The starting design is a nanobody, a single antibody domain of 113 residues, set against a dinitrogenase iron-molybdenum cofactor biosynthesis domain-containing protein from Acidobacteriota. Every structure and binding outcome here is a computer prediction, and none comes from an experiment. Residues are numbered sequentially along each chain, not by an antibody scheme.

Target sequence: MKRIAIPLVGGKFSEHFGGAEQFALVAVDETTKKPTSIEVTAAPPHARGAFPAWLRERRVDAVIVGGIGGRASSMFSAYGIDVVTGVAGGDPAVLATAYVAGELSSRGSRCEGGHLHDCDHHEHP

Starting nanobody: QVQLVESGGGLVQPGRSLRLSCAASGYPIGLYSKAWYRQAPGKQRELVASINFLGSTNYADSVKGRFTISRDNGKNTVYLQMNSLKPEDTAVYYCNVGYGVYWGQGTQVTVSS

All three binding loops reach the target. In CDR1, Tyr27 rests on the target's Lys34 and Pro35 and hydrogen-bonds to the Pro35 backbone, Leu31 lies along target residues Pro35 to Ile38, Tyr32 meets the target's Pro35 and Ala93, and Ser33 hydrogen-bonds to its Asp91. In CDR2, Phe53 covers the target's Leu8, Ile38 and Pro92, and Leu54 its Val40. In CDR3, Tyr99 lies against the target's Gly90 and Asp91, and Val101 against its Val94.

Each variant carries one or more swaps and is compared with the template, the best design so far.

What happens to affinity when G98L is introduced into the binder? Predicted affinity falls sharply. Gly98, in CDR3, only grazes the target's Asp91 and Val94, and with leucine there the binder has no reliable placement. Glycine has no side chain, so a plausible reading is that the site lacks room for one.

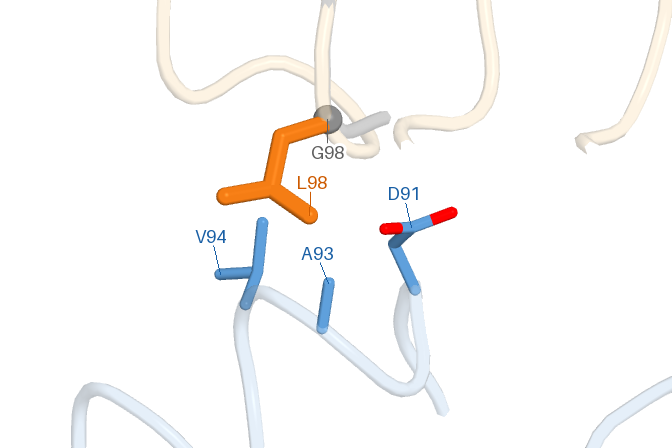
G98L overlaid on the template's pose near target Asp91, Ala93 and Val94, with the old side chain gray, the new one orange and target residues blue. These views use one predicted model apiece and draw its polar contacts as dashes; the text goes by what most predictions agree on, which may be fewer bonds.

Would you keep the S33R+G98Y variant or drop it? Drop it; predicted binding suffers badly. The binder's Ser33 hydrogen-bonded to the target's Asp91, with Gly98 close by, and the variant finds no convincing fit. Arginine might seem a natural partner for aspartate, but both swaps add bulk near the same target residue, and either could be responsible.

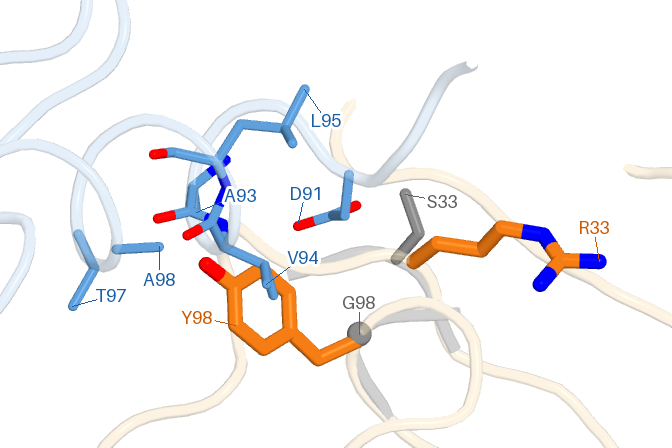
S33R+G98Y overlaid on the template's pose, near target Asp91, Ala93, Val94 and Thr97.

Is Y27W+Y99S worth pursuing? Not for binding, which is predicted to be about unchanged. The binder's Trp27 still leans on the target's Lys34 but gives up the tyrosine's contact and hydrogen bond with Pro35. Ser99 only brushes the target's Asp91, where tyrosine covered Gly90 and Asp91. Neither tyrosine seems essential, and the template stays.

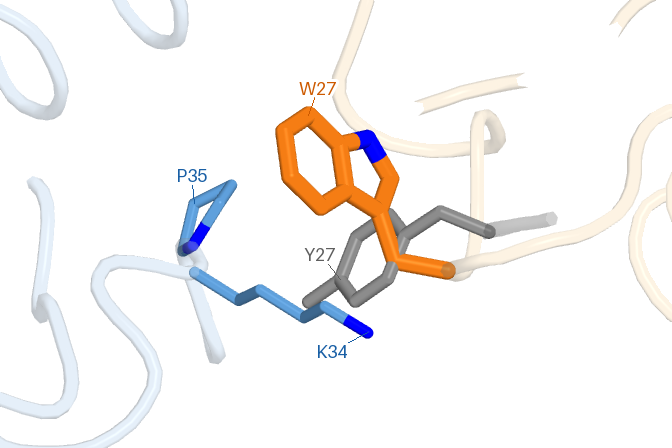
Y27W beside target Lys34 and Pro35.

Rank S33N+Y99D against the template: which binds more strongly? The variant is predicted to be stronger and becomes the template. The binder's Asn33 keeps the backbone hydrogen bond to the target's Asp91, trading serine's other hydrogen bond for close packing. Asp99 still lies against target Gly90 and Asp91 and adds a hydrogen bond to the Asp91 backbone, despite bringing like charges together.

Elsewhere, the binder's Tyr32 gains contact with Asp91, and Phe53 shifts from the target's Leu8 to Val40. Compact polar side chains may fit this loop better, though neither swap can be credited alone.

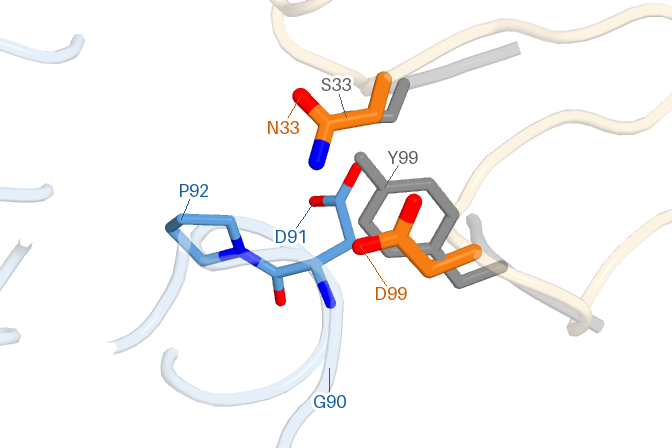
S33N+Y99D around target Gly90, Asp91 and Pro92.

What is the likely effect of Y27Q+F53Y? A large predicted loss in binding. The binder's Tyr27 lay on the target's Lys34 and Pro35, and Phe53 on Ile38, Val40 and Pro92; the variant cannot be placed with confidence. A hydroxyl may be unwelcome on that nonpolar patch, but the ring at position 27 disappears at the same time.

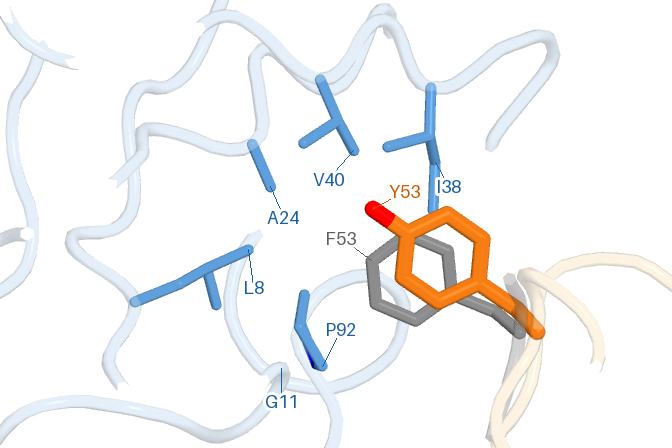
F53Y overlaid on the template's pose, among target Leu8, Ile38, Val40 and Pro92.

How does affinity respond to N33R alone? Computed affinity drops steeply. The binder's Asn33 sat snugly against the target's Asp91, and arginine leaves the complex without a dependable pose. This single swap shows that an opposite charge is not enough. The long side chain probably fits poorly where the backbone approaches so closely.

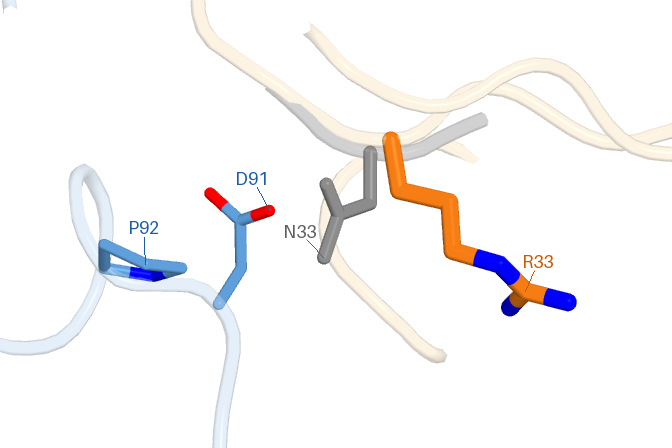
N33R next to target Asp91 and Pro92.

Should N33P+D99Y be kept or dropped? Drop it; modelled binding is far weaker. The binder's Asn33 and Asp99 both hydrogen-bonded to the target's Asp91, and no clear binding mode survives their replacement. Proline lacks the backbone NH that could donate such a bond and also restricts the loop. Tyrosine was workable at 99 in the starting design, so proline is the likelier culprit.

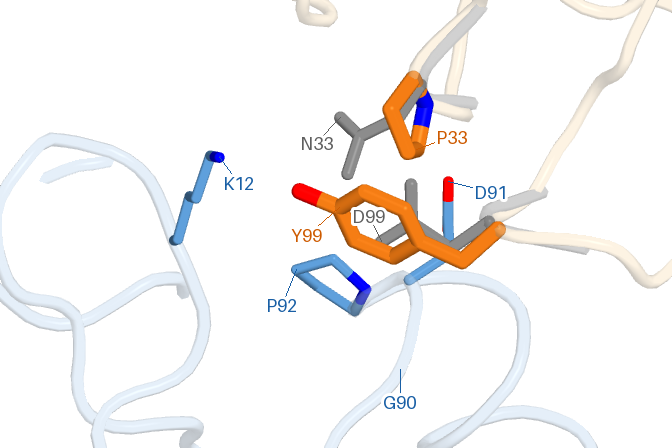
N33P+D99Y overlaid on the template's pose, near target Lys12, Gly90, Asp91 and Pro92.

Does Y32F+S56I merit pursuing? Yes, it is predicted to bind better, and both swaps enter the template. The binder's Phe32 touches the same target residues as the tyrosine: Pro35, Asp91, Ala93 and Val94. Position 56, in CDR2, makes no lasting contact before or after. The contacts do not explain the gain, although shedding a hydroxyl could suit this largely nonpolar site.

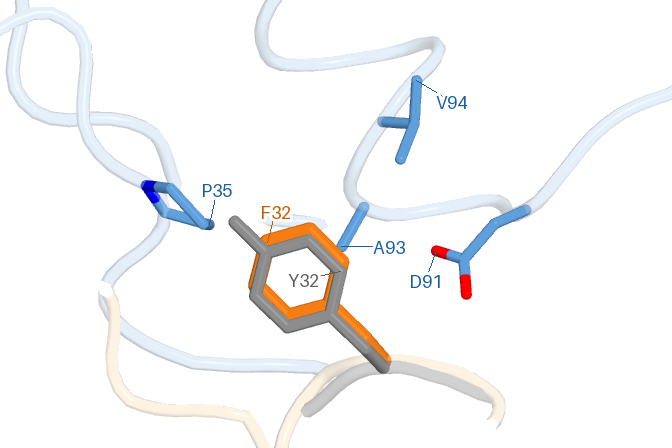
Y32F among target Pro35, Asp91, Ala93 and Val94.

Which binds more strongly, F32Y+D99T or the template? The template, by a wide predicted margin. The binder's restored Tyr32 keeps the target's Asp91, Ala93 and Val94 but loses Pro35. Thr99 still touches Asp91 without the aspartate's hydrogen bond to its backbone. Relieving the like-charge pairing evidently does not offset the other changes, and the blame cannot be divided between the swaps.

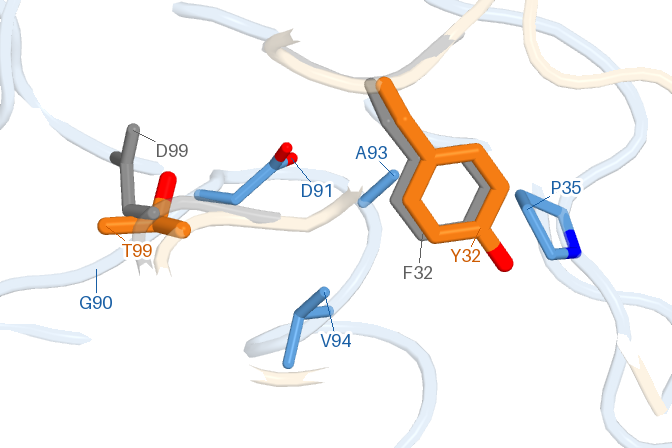
F32Y+D99T with target Pro35, Gly90, Asp91, Ala93 and Val94.

What is F32G+D99G likely to do? A heavy loss in binding is predicted, with no trustworthy pose. The binder gives up the ring spanning the target's Pro35 and the helix at Ala93 and Val94, along with the side chain that bonded to Asp91. Glycines probably leave gaps and make both loops floppier.

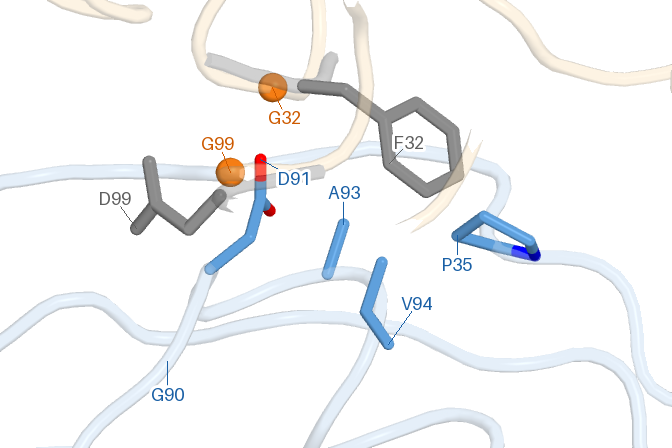
F32G+D99G near target Pro35, Gly90, Asp91, Ala93 and Val94.

What happens to affinity when N33R goes into the present template, which carries Phe32 and Ile56? Predicted affinity again falls sharply, though this time a pose is available. The binder's Arg33 keeps the backbone hydrogen bond and contact with the target's Asp91, but Phe32 and Asp99 no longer nestle against that residue. The binder's Leu54 picks up the target's Gly11. Arginine appears to make room at its neighbours' expense.

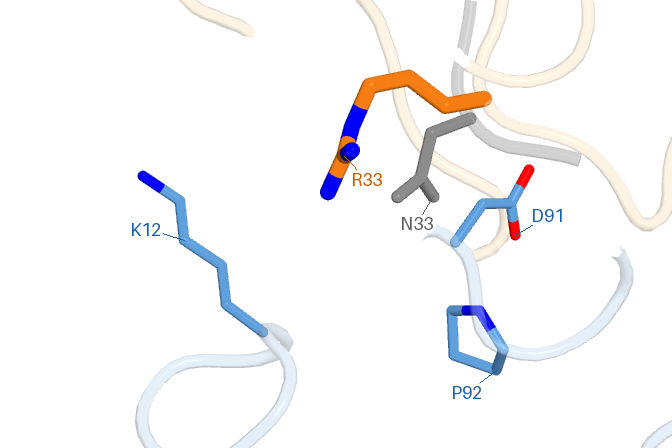
N33R with target Lys12, Asp91 and Pro92.

Would you keep Y27L or drop it? Keep it; predicted binding improves, and Leu27 joins the template. By now the binder's Tyr27 rests only on the target's Lys34, and leucine makes no persistent contact at all. The contacts offer no explanation for the improvement, but they suggest that binding can do without a ring here.

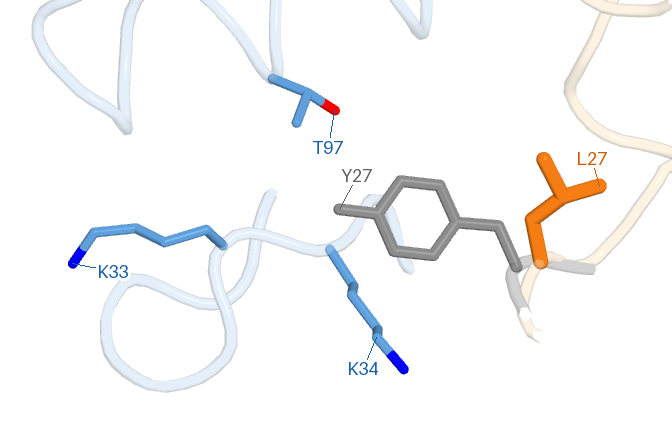
Y27L near target Lys33, Lys34 and Thr97.

Is P28R+G98E worth following up? No, it is predicted to bind far worse and has no settled placement. The binder's Pro28 only skimmed the target's Pro35, as Gly98 did Asp91 and Val94. Glutamate would add bulk and negative charge near Asp91. Arg28 may contribute, but the result agrees with the earlier replacements of Gly98.

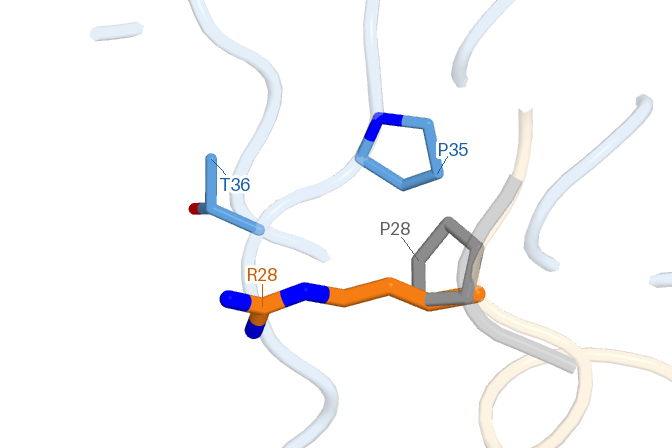
P28R overlaid on the template's pose, beside target Pro35 and Thr36.

How does N33D+V101S rank against the template? The template is predicted to bind more strongly. The binder's Asp33 preserves the backbone hydrogen bond and contact with the target's Asp91, but adds negative charge where Asp99 already supplies some. Ser101 still touches the target's Val94, with less nonpolar surface than valine. Repulsion, poorer hydrophobic contact or both could account for the loss.

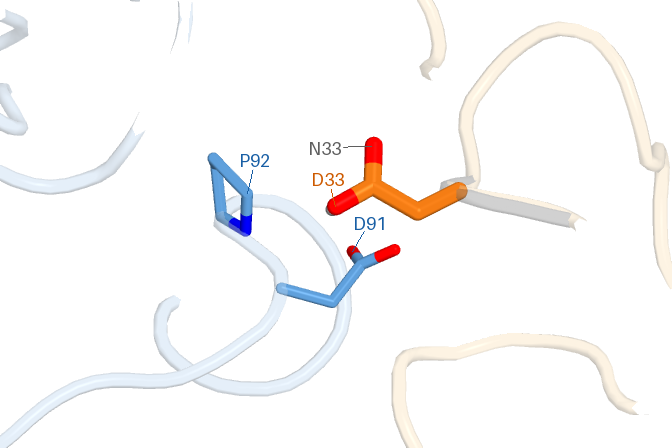
N33D beside target Asp91 and Pro92.

What effect would you expect from I56S+D99E? Likely no real change in predicted binding, so the template stays. The binder's position 56 remains without a regular partner. Glu99 lies against the target's Gly90 and Asp91, keeping the like charge nearby but losing the hydrogen bond to the backbone. That bond therefore seems dispensable, and the result hints that Phe32 mattered more than Ile56 when they arrived together.

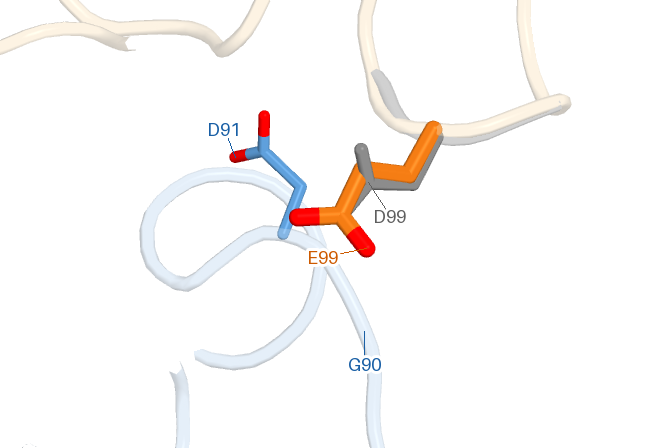
D99E beside target Gly90 and Asp91.

Where does affinity go with N33R+N52K? Far down, in the prediction, and the binder's position becomes uncertain. Its Asn33 held the target's Asp91, while Asn52 in CDR2 lightly touched Gly11. Both become long and positively charged. Arg33 is damaging by itself, so little can be concluded about Lys52.

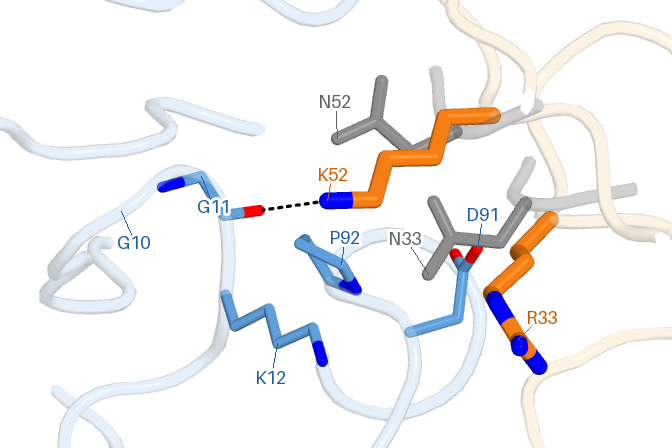
N33R+N52K near target Gly10, Gly11, Lys12, Asp91 and Pro92.

Is N52H+F53V one to keep or to drop? Drop it; computed binding suffers greatly. The binder's His52 turns a faint touch on the target's Gly11 into full contact and a hydrogen bond to its backbone. Val53, however, reaches only Ile38, losing the target's Val40 and Pro92, and the binder's Asn33 stops pressing against Asp91. The new bond probably cannot repay the lost hydrophobic coverage.

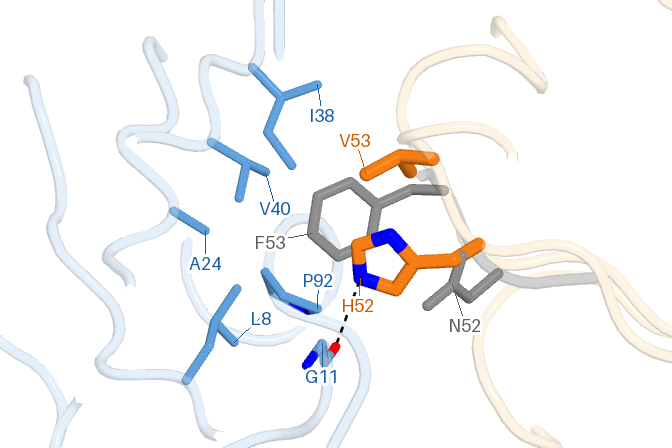
N52H+F53V with target Leu8, Gly11, Ile38, Val40 and Pro92.

Is L27Y+P28L worth pursuing for binding? Yes, it is predicted to bind better and becomes the template. The binder's Tyr27 returns to the target's Lys34 and Pro35, where Leu27 had no stable contact. Leu28 brushes the target's Thr36 instead of Pro35, and the binder's Gly26 gains a backbone hydrogen bond to Lys34. Since leucine earlier beat tyrosine at 27, context seems to matter: removing the rigid proline may let the loop settle differently.

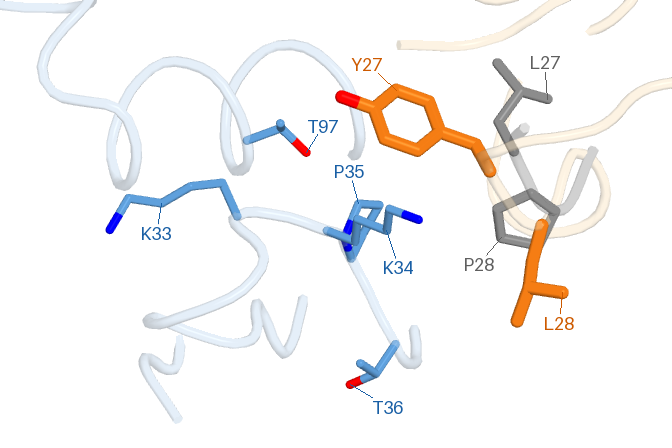
L27Y+P28L along target Lys33, Lys34, Pro35 and Thr36.

What is the likely result of F32Q+N33D? A large predicted loss, with no credible pose. The binder's Phe32 covered the target's Pro35, Asp91, Ala93 and Val94, and Asn33 bonded to Asp91. Glutamine puts a polar group on a mostly nonpolar surface, while aspartate brings like charge to Asp91. Both plausibly hurt.

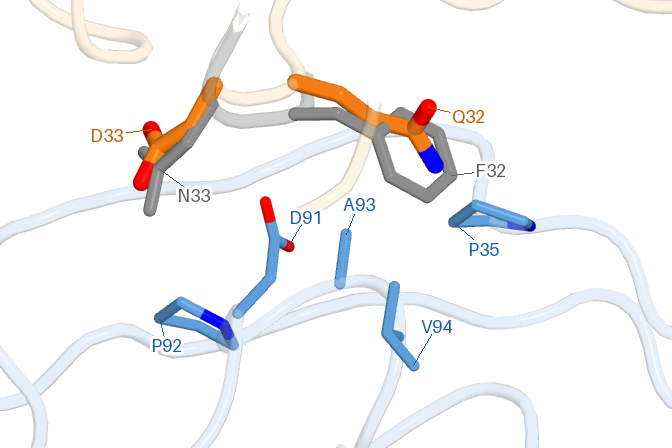
F32Q+N33D overlaid on the template's pose, near target Pro35, Asp91, Pro92, Ala93 and Val94.

The best design overall is the template that took in L27Y+P28L. It differs from the start by P28L+Y32F+S33N+S56I+Y99D, has a confidently modelled interface and is predicted to bind far better.

Final nanobody: QVQLVESGGGLVQPGRSLRLSCAASGYLIGLFNKAWYRQAPGKQRELVASINFLGITNYADSVKGRFTISRDNGKNTVYLQMNSLKPEDTAVYYCNVGDGVYWGQGTQVTVSS

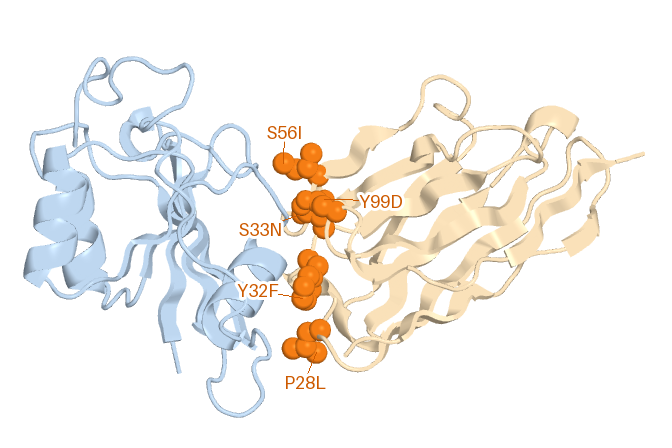
The whole final complex, with the target pale blue, the binder pale orange and the side chains that differ from the start as orange spheres.

For this target, the predictions favor nonpolar coverage around a closely fitted Asp91. The binder's Phe32 spans the target's Pro35, Ala93 and Val94, and Phe53 covers Ile38, Val40 and Pro92; plain aromatic rings look best at both positions. The binder's Leu31 and Leu54, never varied, lie along the target's strand, and Val101 meets Val94. At the edge, the binder's Tyr27 works well alongside Leu28, with the Gly26 backbone bonding to the target's Lys34.

Facing Asp91, the predictions favor a compact, neutral residue at binder position 33 with its backbone free to hydrogen-bond, and glycine at 98. Position 99 is more flexible: the best design has aspartate, and glutamate appears tolerated despite the nearby like charge. The choices to avoid are arginine at 33 and, on the evidence of paired swaps, proline or aspartate there and small or polar replacements for either phenylalanine. Every variant that put a side chain at 98 was also predicted to bind far worse.